Computational notebook: a minibinder against an Actinomycetota acetyltransferase domain

Target, an N-acetyltransferase domain-containing protein from Actinomycetota: MSEVEITVVDPEGEEARFCLSSYYAELAERFEEGFDPGESSAPDAAVFREPSGAFLVARGDGQPVGCGAIKYEADGTATIKRMWVSPRARGLGLGRRLLSELEGLARGRGIGVVRLDTNRALTEAIALYRSAGYVGIDRFNDERYAHHWFEKRL
Starting design, an 87-residue minibinder: SDKVLVAKFPRPIIVLNGNGVFFWVKKDNGNLQFVDFQKFDDPELTKELEAIVEALRDKELSEEELKKLFEKYQEVLKKNKEAQAAQ

The predicted pose of the binder on its target:
């Protein structure tokens, strides 16, 4: 895989839907209690479209190999969602690159606090967030599948 | 807003997102492999697909019920491919 390029895409476009399908499938396989998108908050991808958010796709050799999304919250914070990296692209630091790009979008809007939550089964994501300077915080939402809540001051 | 449904049985994982159906399989190493994507433009076929995928999410289905639902799922996919080829 030569170069990986990251761009903002329409969250309802084919590339975003491909990435999201892998994300949902992975959650359904890895979560101990299973995963039902209807029982998690906001499966509507349109929330990740300007001005309320953004959706990033990473491409290697012209093919989607990762994604991440950000939602700009009414309270002036941002929430990162839908982080996924293809097995084909693992070991390339792509998760950190996607996270850094999303943080950059938040900075460009003057947002100083970024939050996220994750399931305890997603050990790779937890390790990524901790290494990227996110710190554990108390629950700030009612996400059914979340076990860890994180925050980073930008 | 469009529905997102995920159905799993046994290795195959079906993700319905809007009028798009994504088919994934779990490999022996635990990674998911993408197999197929179909777009549904016919509203009646889309409704048939949604009903089948919703039924496949029931964890209490017998092995026989799962097999019948998966056969119906495959028939709907075939009808969709034939409808698209005729255009």
């Amino acid at each position: 895989m030569s170069e990986v390029e990251i761009t903002v895409v329409d969250p309802e476009g084919e590339e975003a839907r491909f990435c999201l399908s892998s994300y949902y499938a992975e959650l359904a396989e890895r979560f101990e209690e299973g995963f039902d998108p209807g029982e998690s908050s906001a499966p509507d991808a349109a929330v990740f479209r300007e001005p309320s958010g953004a959706f990033l796709v990473a491409r290697g050799d012209g093919q989607p190999v990762g994604c991440g999304a950000i939602k700009y919250e009414a309270d002036g914070t941002a929430t990162i969602k839908r982080m996924w990296v293809s097995p084909r692209a693992r070991g390339l630091g792509l998760g950190r690159r996607l996270l850094s790009e999303l943080e950059g979008l938040a900075r460009g809007r003057g947002i100083g606090v970024v939050r996220l939550d994750t399931n305890r089964a997603l050990t790779e994501a937890i390790a990524l967030y901790r290494s990227a300077g996110y710190v554990g915080i108390d629950r700030f939402n009612d996400e059914r599948y979340a076990h860890h809540w994180f925050e980073k001051r930008l | 807003s469009d529905k997102v449904l995920v159905a799993k049985f046994p290795r195959p994982i079906i993700v319905l997102n809007g009028n798009g159906v994504f088919f994934w399989v779990k490999k022996d190493n635990g990674n998911l492999q993408f197999v197929d994507f179909q777009k549904f433009d016919d509203p009646e076929l889309t409704k048939e697909l949604e009903a089948i995928v919703e039924a496949l999410r029931d964890k209490e289905l017998s092995e026989e019920e799962l097999k019948k639902l998966f056969e119906k799922y495959q028939e709907v996919l075939k009808k969709n491919k034939e409808a698209q080829a005729a255009q």

The site was mostly helical. The target's Arg17, Phe18, Ser21, Ser22, Tyr24, Ala25, Glu26, Ala28, Glu29, Pro37 and Gly38 lay in helices, with Asp36, Pro87 and Arg90 in loops. It offered an oily strip edged by charge. The binder laid a four-stranded sheet across it. Val4 and Val6 met Pro37; Ile13, Val15, Phe22, Trp24, Leu32 and Phe34 covered the strip from Phe18 to Glu29; Lys8 and Lys26 paired with Glu29, and Arg57, on the first helix, with Asp36. The structures and outcomes below all come from a prediction model, not from measurement, and real binding may differ.

Trial 1. The mutations were L32N and R57N. Leu32, on strand 4, lay against the target's Ala25, Glu26 and Glu29, while Arg57 formed a salt bridge with the target's Asp36. Regarding the target, the L32N, R57N variant was predicted to be a worse binder than the working design, which stayed as it was. The model settled on no reliable placement, so new contacts cannot be described. A likely reason is that Asn is more polar than Leu and, unlike Arg, carries no charge to offer Asp36; the two effects cannot be separated.

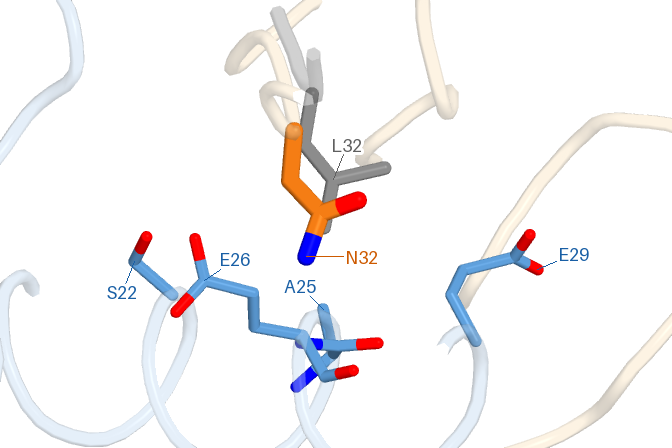
L32N, with the old side chain in gray, the new one in orange and the target's Ser22, Ala25, Glu26 and Glu29 in blue, laid onto the earlier design's pose. These views use one predicted model apiece and draw its polar contacts as dashes; the discussion ignores those that don't recur across predictions.

Trial 2. The mutations were V15A and F22W, on neighboring strands 2 and 3. Val15 touched the target's Ser21 and Tyr24; Phe22 covered Arg17, Phe18 and Ser21. The V15A, F22W variant was predicted to engage the target less strongly than the working design did, and it was not carried forward. Its pose was too uncertain to read contacts from. One side chain shrank and the other grew, so the surface may have matched the helix less well, but the pair does not show which change mattered.

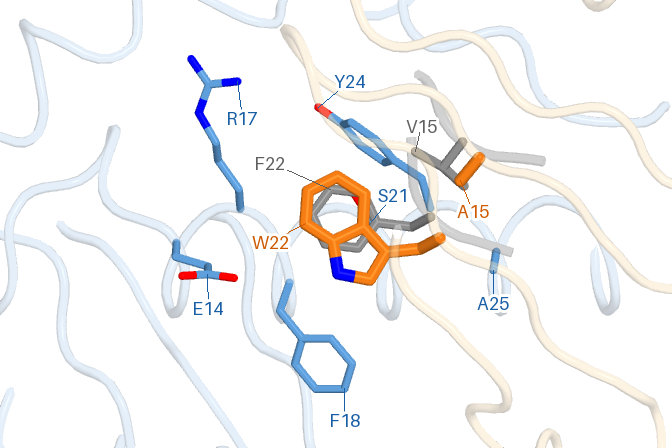
F22W and V15A beside the target's Arg17, Phe18, Ser21, Tyr24 and Ala25.

Trial 3. The mutations were G20Q and W24T, both on strand 3. Gly20 made only slight contact with the target's Arg17. Trp24 lay over Phe18, Ser21, Ser22 and Ala25 and hydrogen-bonded to Ser21. In our computational screen, G20Q with W24T was predicted to weaken binding, and the working design was kept. Again no dependable pose emerged. Thr is much smaller than Trp and has no aromatic ring, which probably left part of the oily strip uncovered, though G20Q may have contributed.

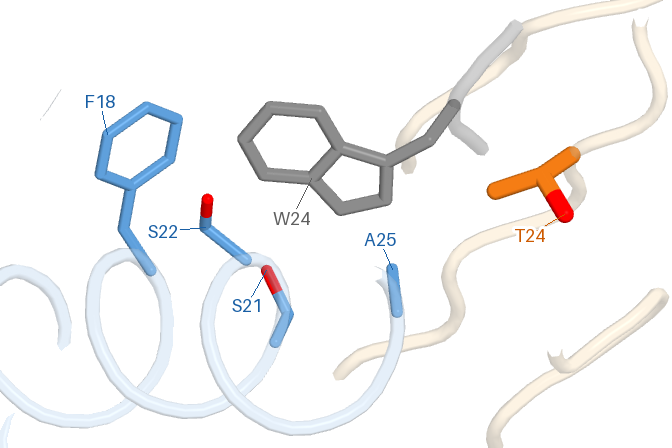
W24T, laid onto the earlier design's pose, with the target's Phe18, Ser21, Ser22 and Ala25.

Trial 4. The mutations were D2N and N17D. Asp2, in the loop near the start of the chain, sat close to the target's Glu12, a like charge. Asn17, on strand 2, hydrogen-bonded to the target's Arg17 through its backbone. Once D2N and N17D were introduced, the binder was predicted to become a tighter binder, and both were carried forward. Asp17 now formed a salt bridge with Arg17, and Asn2 had no lasting contact. Asn19 exchanged its hydrogen bond to Arg17 for packing against it, and Lys8 no longer lay along Glu29. Both mutations plausibly improved the charge match, one by removing a repulsion and one by adding an attraction; their shares are unknown.

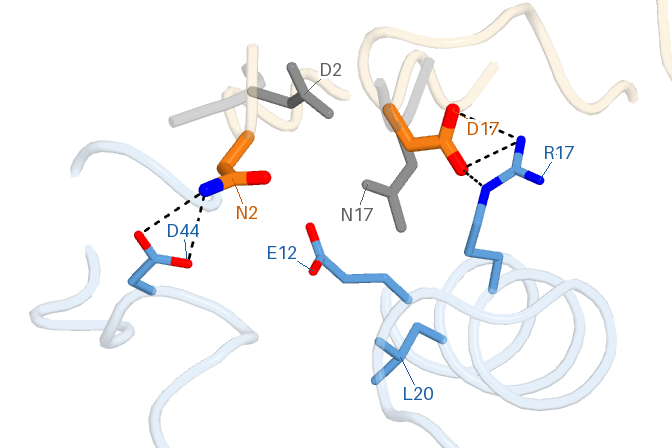
D2N and N17D, with the target's Glu12, Arg17, Leu20 and Asp44.

Trial 5. The single mutation was L32R. In the working design, Leu32 rested on the target's Ala25 and Glu26. What L32R was predicted to do to binding was weaken it, by a large margin, and Leu32 was retained. The model gave no trustworthy placement for the variant. Glu26 is acidic, so an Arg might have seemed welcome there. The likelier reading is that this spot needs an oily side chain more than a charge.

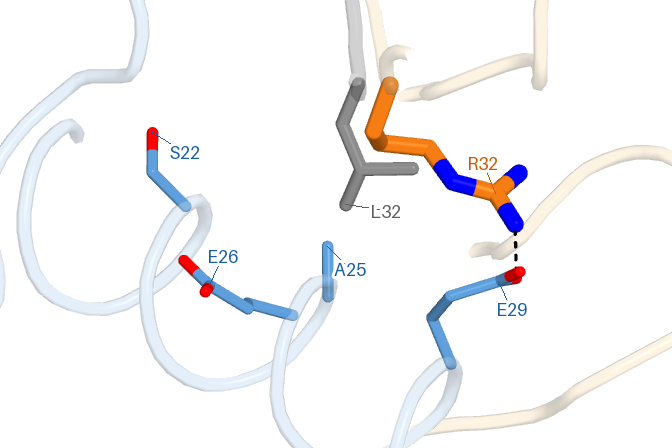
L32R near the target's Ser22, Ala25, Glu26 and Glu29.

Trial 6. The single mutation was F22L. Phe22, on strand 3, still covered the target's Arg17, Phe18 and Ser21. The F22L variant was predicted to bind the target far worse, so Phe22 stayed. Its contacts could not be read with confidence. Leu is oily too, so greasiness alone does not seem to be enough; the flat aromatic ring, which can stack on Phe18 and Arg17, was probably what was missed.

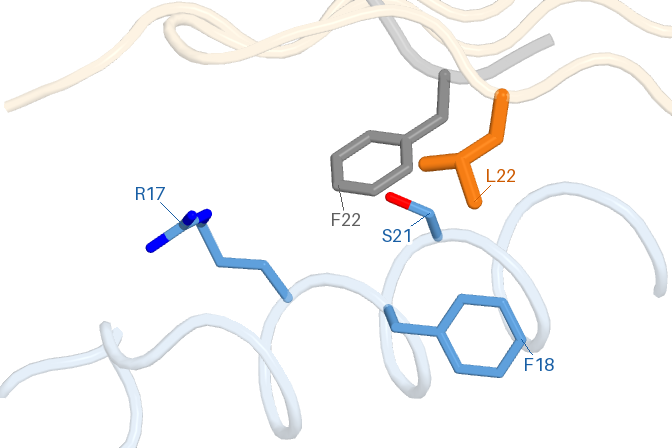
F22L with the target's Arg17, Phe18 and Ser21.

Trial 7. The single mutation was L66K. Leu66 sat on the second helix and had no lasting contact with the target. Regarding the target, the L66K variant was predicted to be a far better binder than the working design, and it became the new one. Lys66 did not touch the target either. The only recorded change was that Val15 now also met Ala25, which seems too little to explain so large a gain. Lys suits a water-facing surface better than Leu does, but whether that was the cause is unknown.

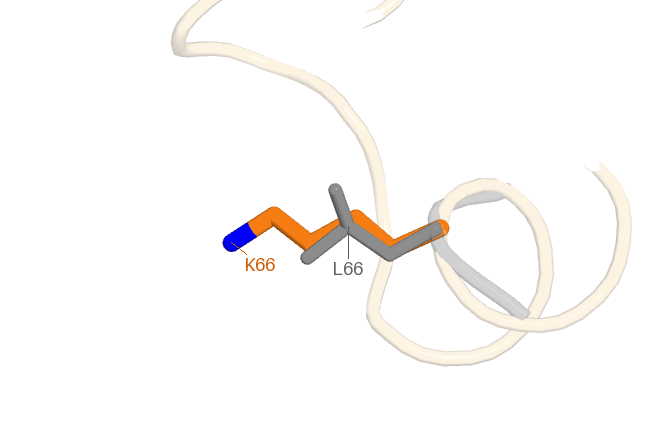
L66K on the binder's second helix, with no target residue close enough to be drawn.

Trial 8. The single mutation was I13N. Ile13, on strand 2, lay against the target's Ala25 and Glu29. The I13N variant was predicted to engage the target far less strongly than the working design did, and it was set aside. Asn13 hydrogen-bonded to Glu29 but lost the packing, while Leu32 moved into contact with Glu29. In this version of the binder, one polar contact apparently did not repay the lost oily surface.

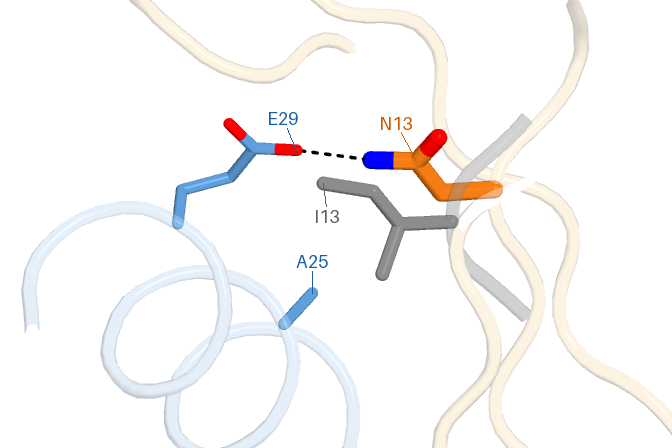
I13N with the target's Ala25 and Glu29.

Trial 9. The mutations were K8H and V15N. Lys8, on strand 1, touched the target's Ala28, and its side chain hydrogen-bonded to that residue's backbone. Val15 met Ser21, Tyr24 and Ala25. In our computational screen, K8H with V15N was predicted to weaken binding greatly, and neither was kept. No firm pose was found. Asn is more polar than Val, and His is shorter than Lys and less often charged, so either change could have cost something.

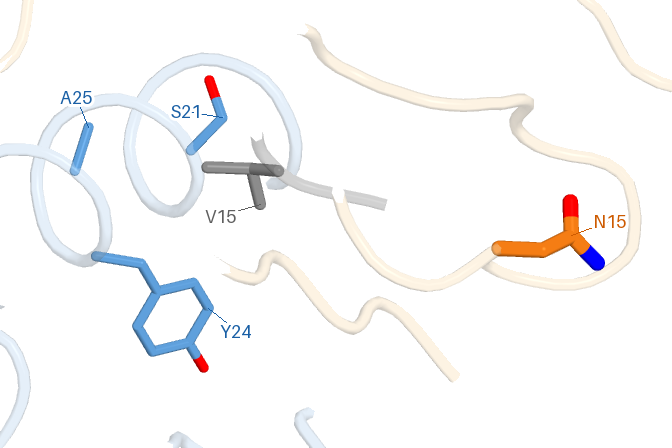
V15N, laid onto the earlier design's pose, with the target's Ser21, Tyr24 and Ala25.

Trial 10. The mutations were V6F and F22Y. Val6, on strand 1, touched the target's Pro37, and Phe22 held its place over Arg17, Phe18 and Ser21. Once V6F and F22Y were introduced, the binder was predicted to become a much weaker binder, and the working design stood. Yet Phe6 reached Ala28, Phe35 and Pro37, and Tyr22 kept every contact of Phe22 and added a hydrogen bond to Arg17. Elsewhere, Asn31 lost a hydrogen bond to Arg90. These contacts do not explain the size of the drop.

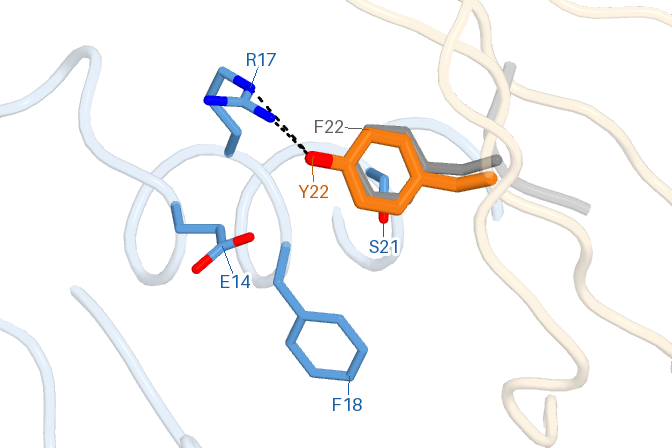
F22Y with the target's Glu14, Arg17, Phe18 and Ser21.

Trial 11. The mutations were W24L and L32Y. Trp24 lay over the target's Phe18, Ser21, Ser22 and Ala25 and hydrogen-bonded to Ser21; Leu32 touched Ala25 and Glu26. What W24L and L32Y together were predicted to do to binding was weaken it, by a large margin, and both were dropped. The variant had no reliable pose. Large and small oily side chains had in effect traded places, which may have spoiled the fit at both points, but the trial cannot separate them.

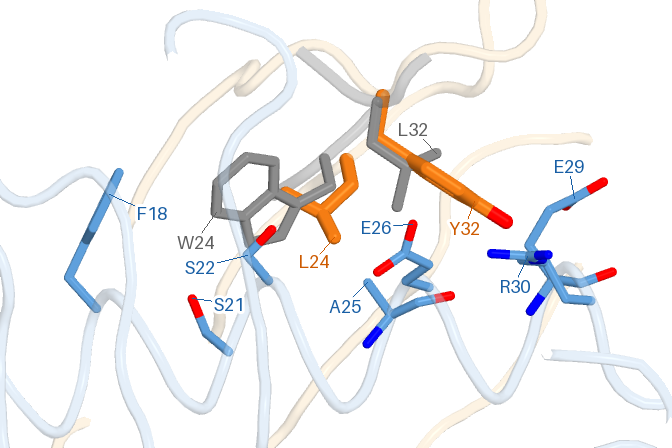
W24L and L32Y, laid onto the earlier design's pose, with the target's Phe18, Ser21, Ser22, Ala25, Glu26, Glu29 and Arg30.

Trial 12. The mutations were P10G and K27Q. Pro10 sat in the loop between strands 1 and 2 and Lys27 near the end of strand 3; neither had a lasting contact with the target. The P10G, K27Q variant was predicted to bind the target better, and both mutations were carried forward. The new residues did not touch the target, and Asn31 lost its hydrogen bond to Arg90. The contacts therefore leave the gain unexplained.

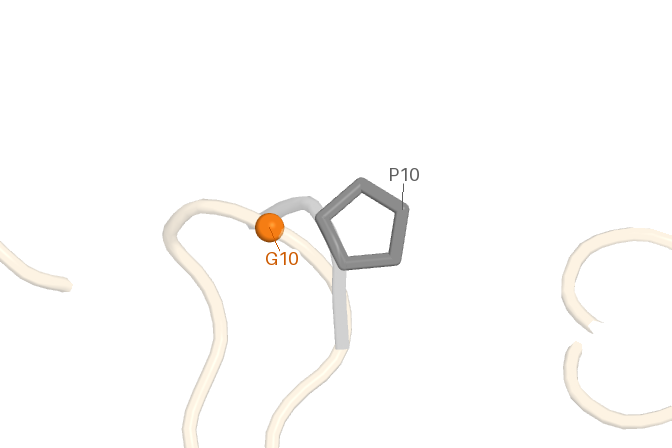
P10G in its loop, with no target residue close enough to be drawn.

Trial 13. The mutations were N31E and A83K. Asn31, on strand 4, lay against the target's Pro87; Ala83, on the second helix, touched nothing on the target. Regarding the target, the N31E, A83K variant was predicted to be about as good a binder as the working design, which was left unchanged. Glu31 still rested on Pro87, and Lys83 made no contact. Glu could in principle attract the nearby Arg90, but no such contact appeared, in keeping with the flat result.

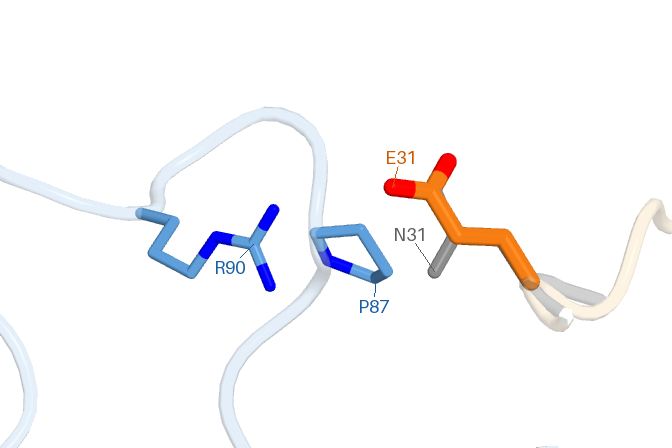
N31E with the target's Pro87 and Arg90.

Trial 14. The single mutation was V15I. Val15 touched the target's Ser21 and Ala25. The V15I variant was predicted to engage the target less strongly than the working design did, and Val15 was kept. Ile15 touched Ser21, Tyr24 and Ala25, one residue more than before. Asp17 gained a backbone hydrogen bond to Arg17, while Asn19 lost its packing there. The longer side chain may have been slightly too large for the space, although the contacts alone do not show it.

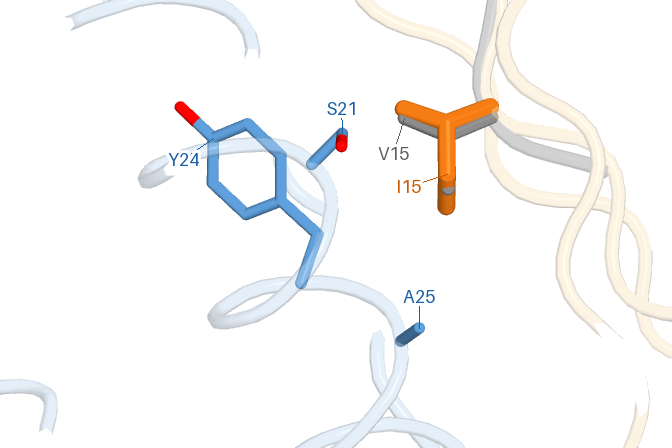
V15I with the target's Ser21, Tyr24 and Ala25.

Trial 15. The mutations were I13V and K59M. Ile13 lay against the target's Ala25 and Glu29, and Lys59, in a loop, made only marginal contact with Glu33. In our computational screen, I13V with K59M was predicted to weaken binding greatly, and neither was adopted. No dependable pose was returned. Val covers less surface than Ile, and Met lacks the charge that suits Glu33; either loss might have mattered.

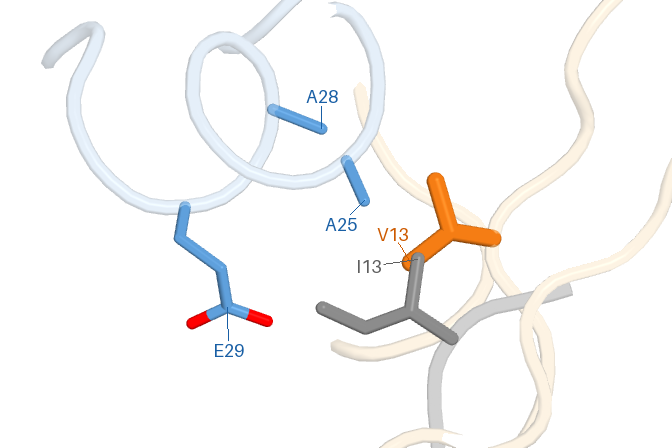
I13V with the target's Ala25, Ala28 and Glu29.

Trial 16. The mutations were P12A and I13N, adjacent on strand 2. Pro12 had no lasting contact with the target, and Ile13 again met Ala25 and Glu29. Once P12A and I13N were introduced, the binder was predicted to become a tighter binder, and both were carried forward. Asn13 kept the packing on Ala25 and Glu29 and added a hydrogen bond to Glu29, while Trp24 lost its contact with Ala25. In trial 8, I13N alone had lost that packing. Keeping it may be what made Asn acceptable here, but P12A and the changes from trial 12 also separate the two cases.

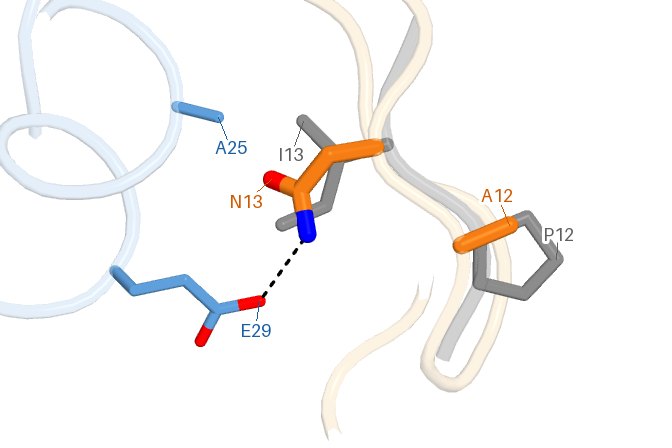
I13N and P12A with the target's Ala25 and Glu29.

Trial 17. The mutations were N13I and F34V. Asn13 packed on the target's Ala25 and Glu29 and hydrogen-bonded to Glu29; Phe34, on strand 4, lay against Phe18. What N13I and F34V were predicted to do to binding was weaken it, by a large margin, and the working design remained. Ile13 touched Ala25, Ala28 and Glu29, and Val34 still reached Phe18. Val15 and Trp24 gained contact with Ala25, and Lys26 with Glu29. More contacts thus accompanied a poorer result. The lost hydrogen bond and the smaller, non-aromatic residue at position 34 are both possible causes.

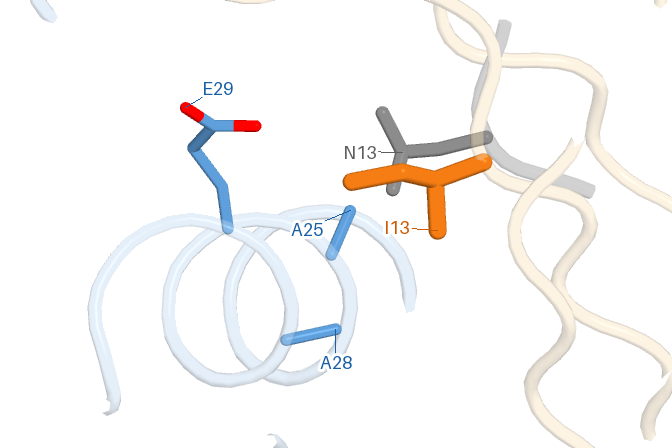
N13I with the target's Ala25, Ala28 and Glu29.

The best design overall was the one from trial 16, predicted to bind far better than the starting design. It carried D2N, P10G, P12A, I13N, N17D, K27Q and L66K.

Final design: SNKVLVAKFGRANIVLDGNGVFFWVKQDNGNLQFVDFQKFDDPELTKELEAIVEALRDKELSEEEKKKLFEKYQEVLKKNKEAQAAQ

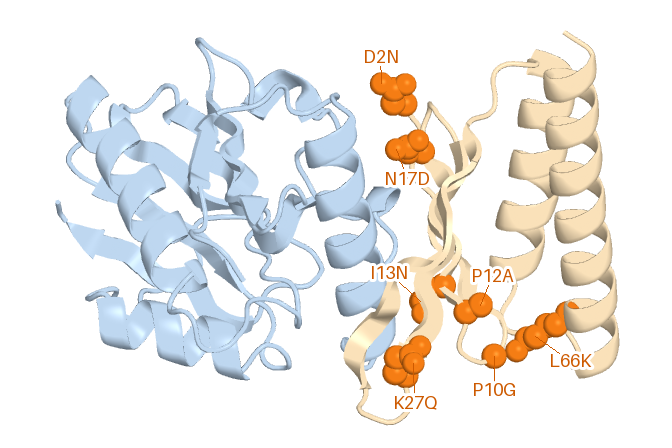
The whole final complex, with the target in pale blue, the binder in pale orange and the side chains that differ from the start as orange spheres.

What this target wants from a binder, as far as the predictions go, is an oily, well-fitted sheet across the helix from Phe18 to Glu29, with matching charges at its edges. The clearest evidence comes from mutations tried alone. Position 22 favored Phe over Leu, and the Trp and Tyr variants, each tested with a partner, also fell short. Position 32 favored Leu over Arg, with Asn and Tyr failing in company. Position 15 favored Val over Ile; Ala and Asn did no better in pairs. Trp24 and Phe34 appear worth keeping for their aromatic cover of Phe18, but their replacements were only tested alongside other changes.

At the edges, the predictions favor an acidic residue at 17 facing the target's Arg17, Lys at 8 and 26 near Ala28 and Glu29, and Arg at 57 facing Asp36. Lys26 was never varied, and the others were changed only in pairs. Val4 and Val6 serve Pro37, and position 31 seems tolerant. Position 13 depends on its surroundings: Asn was poor in one version of the binder and part of an improvement in another.

The predictions advise against putting charge at 32, trimming the aromatic at 22, or enlarging Val15. They also warn against counting contacts as proof, since trials 10 and 17 added some and fell far behind. Finally, residues away from the interface deserve attention: L66K, alone and touching nothing on the target, brought a large predicted gain.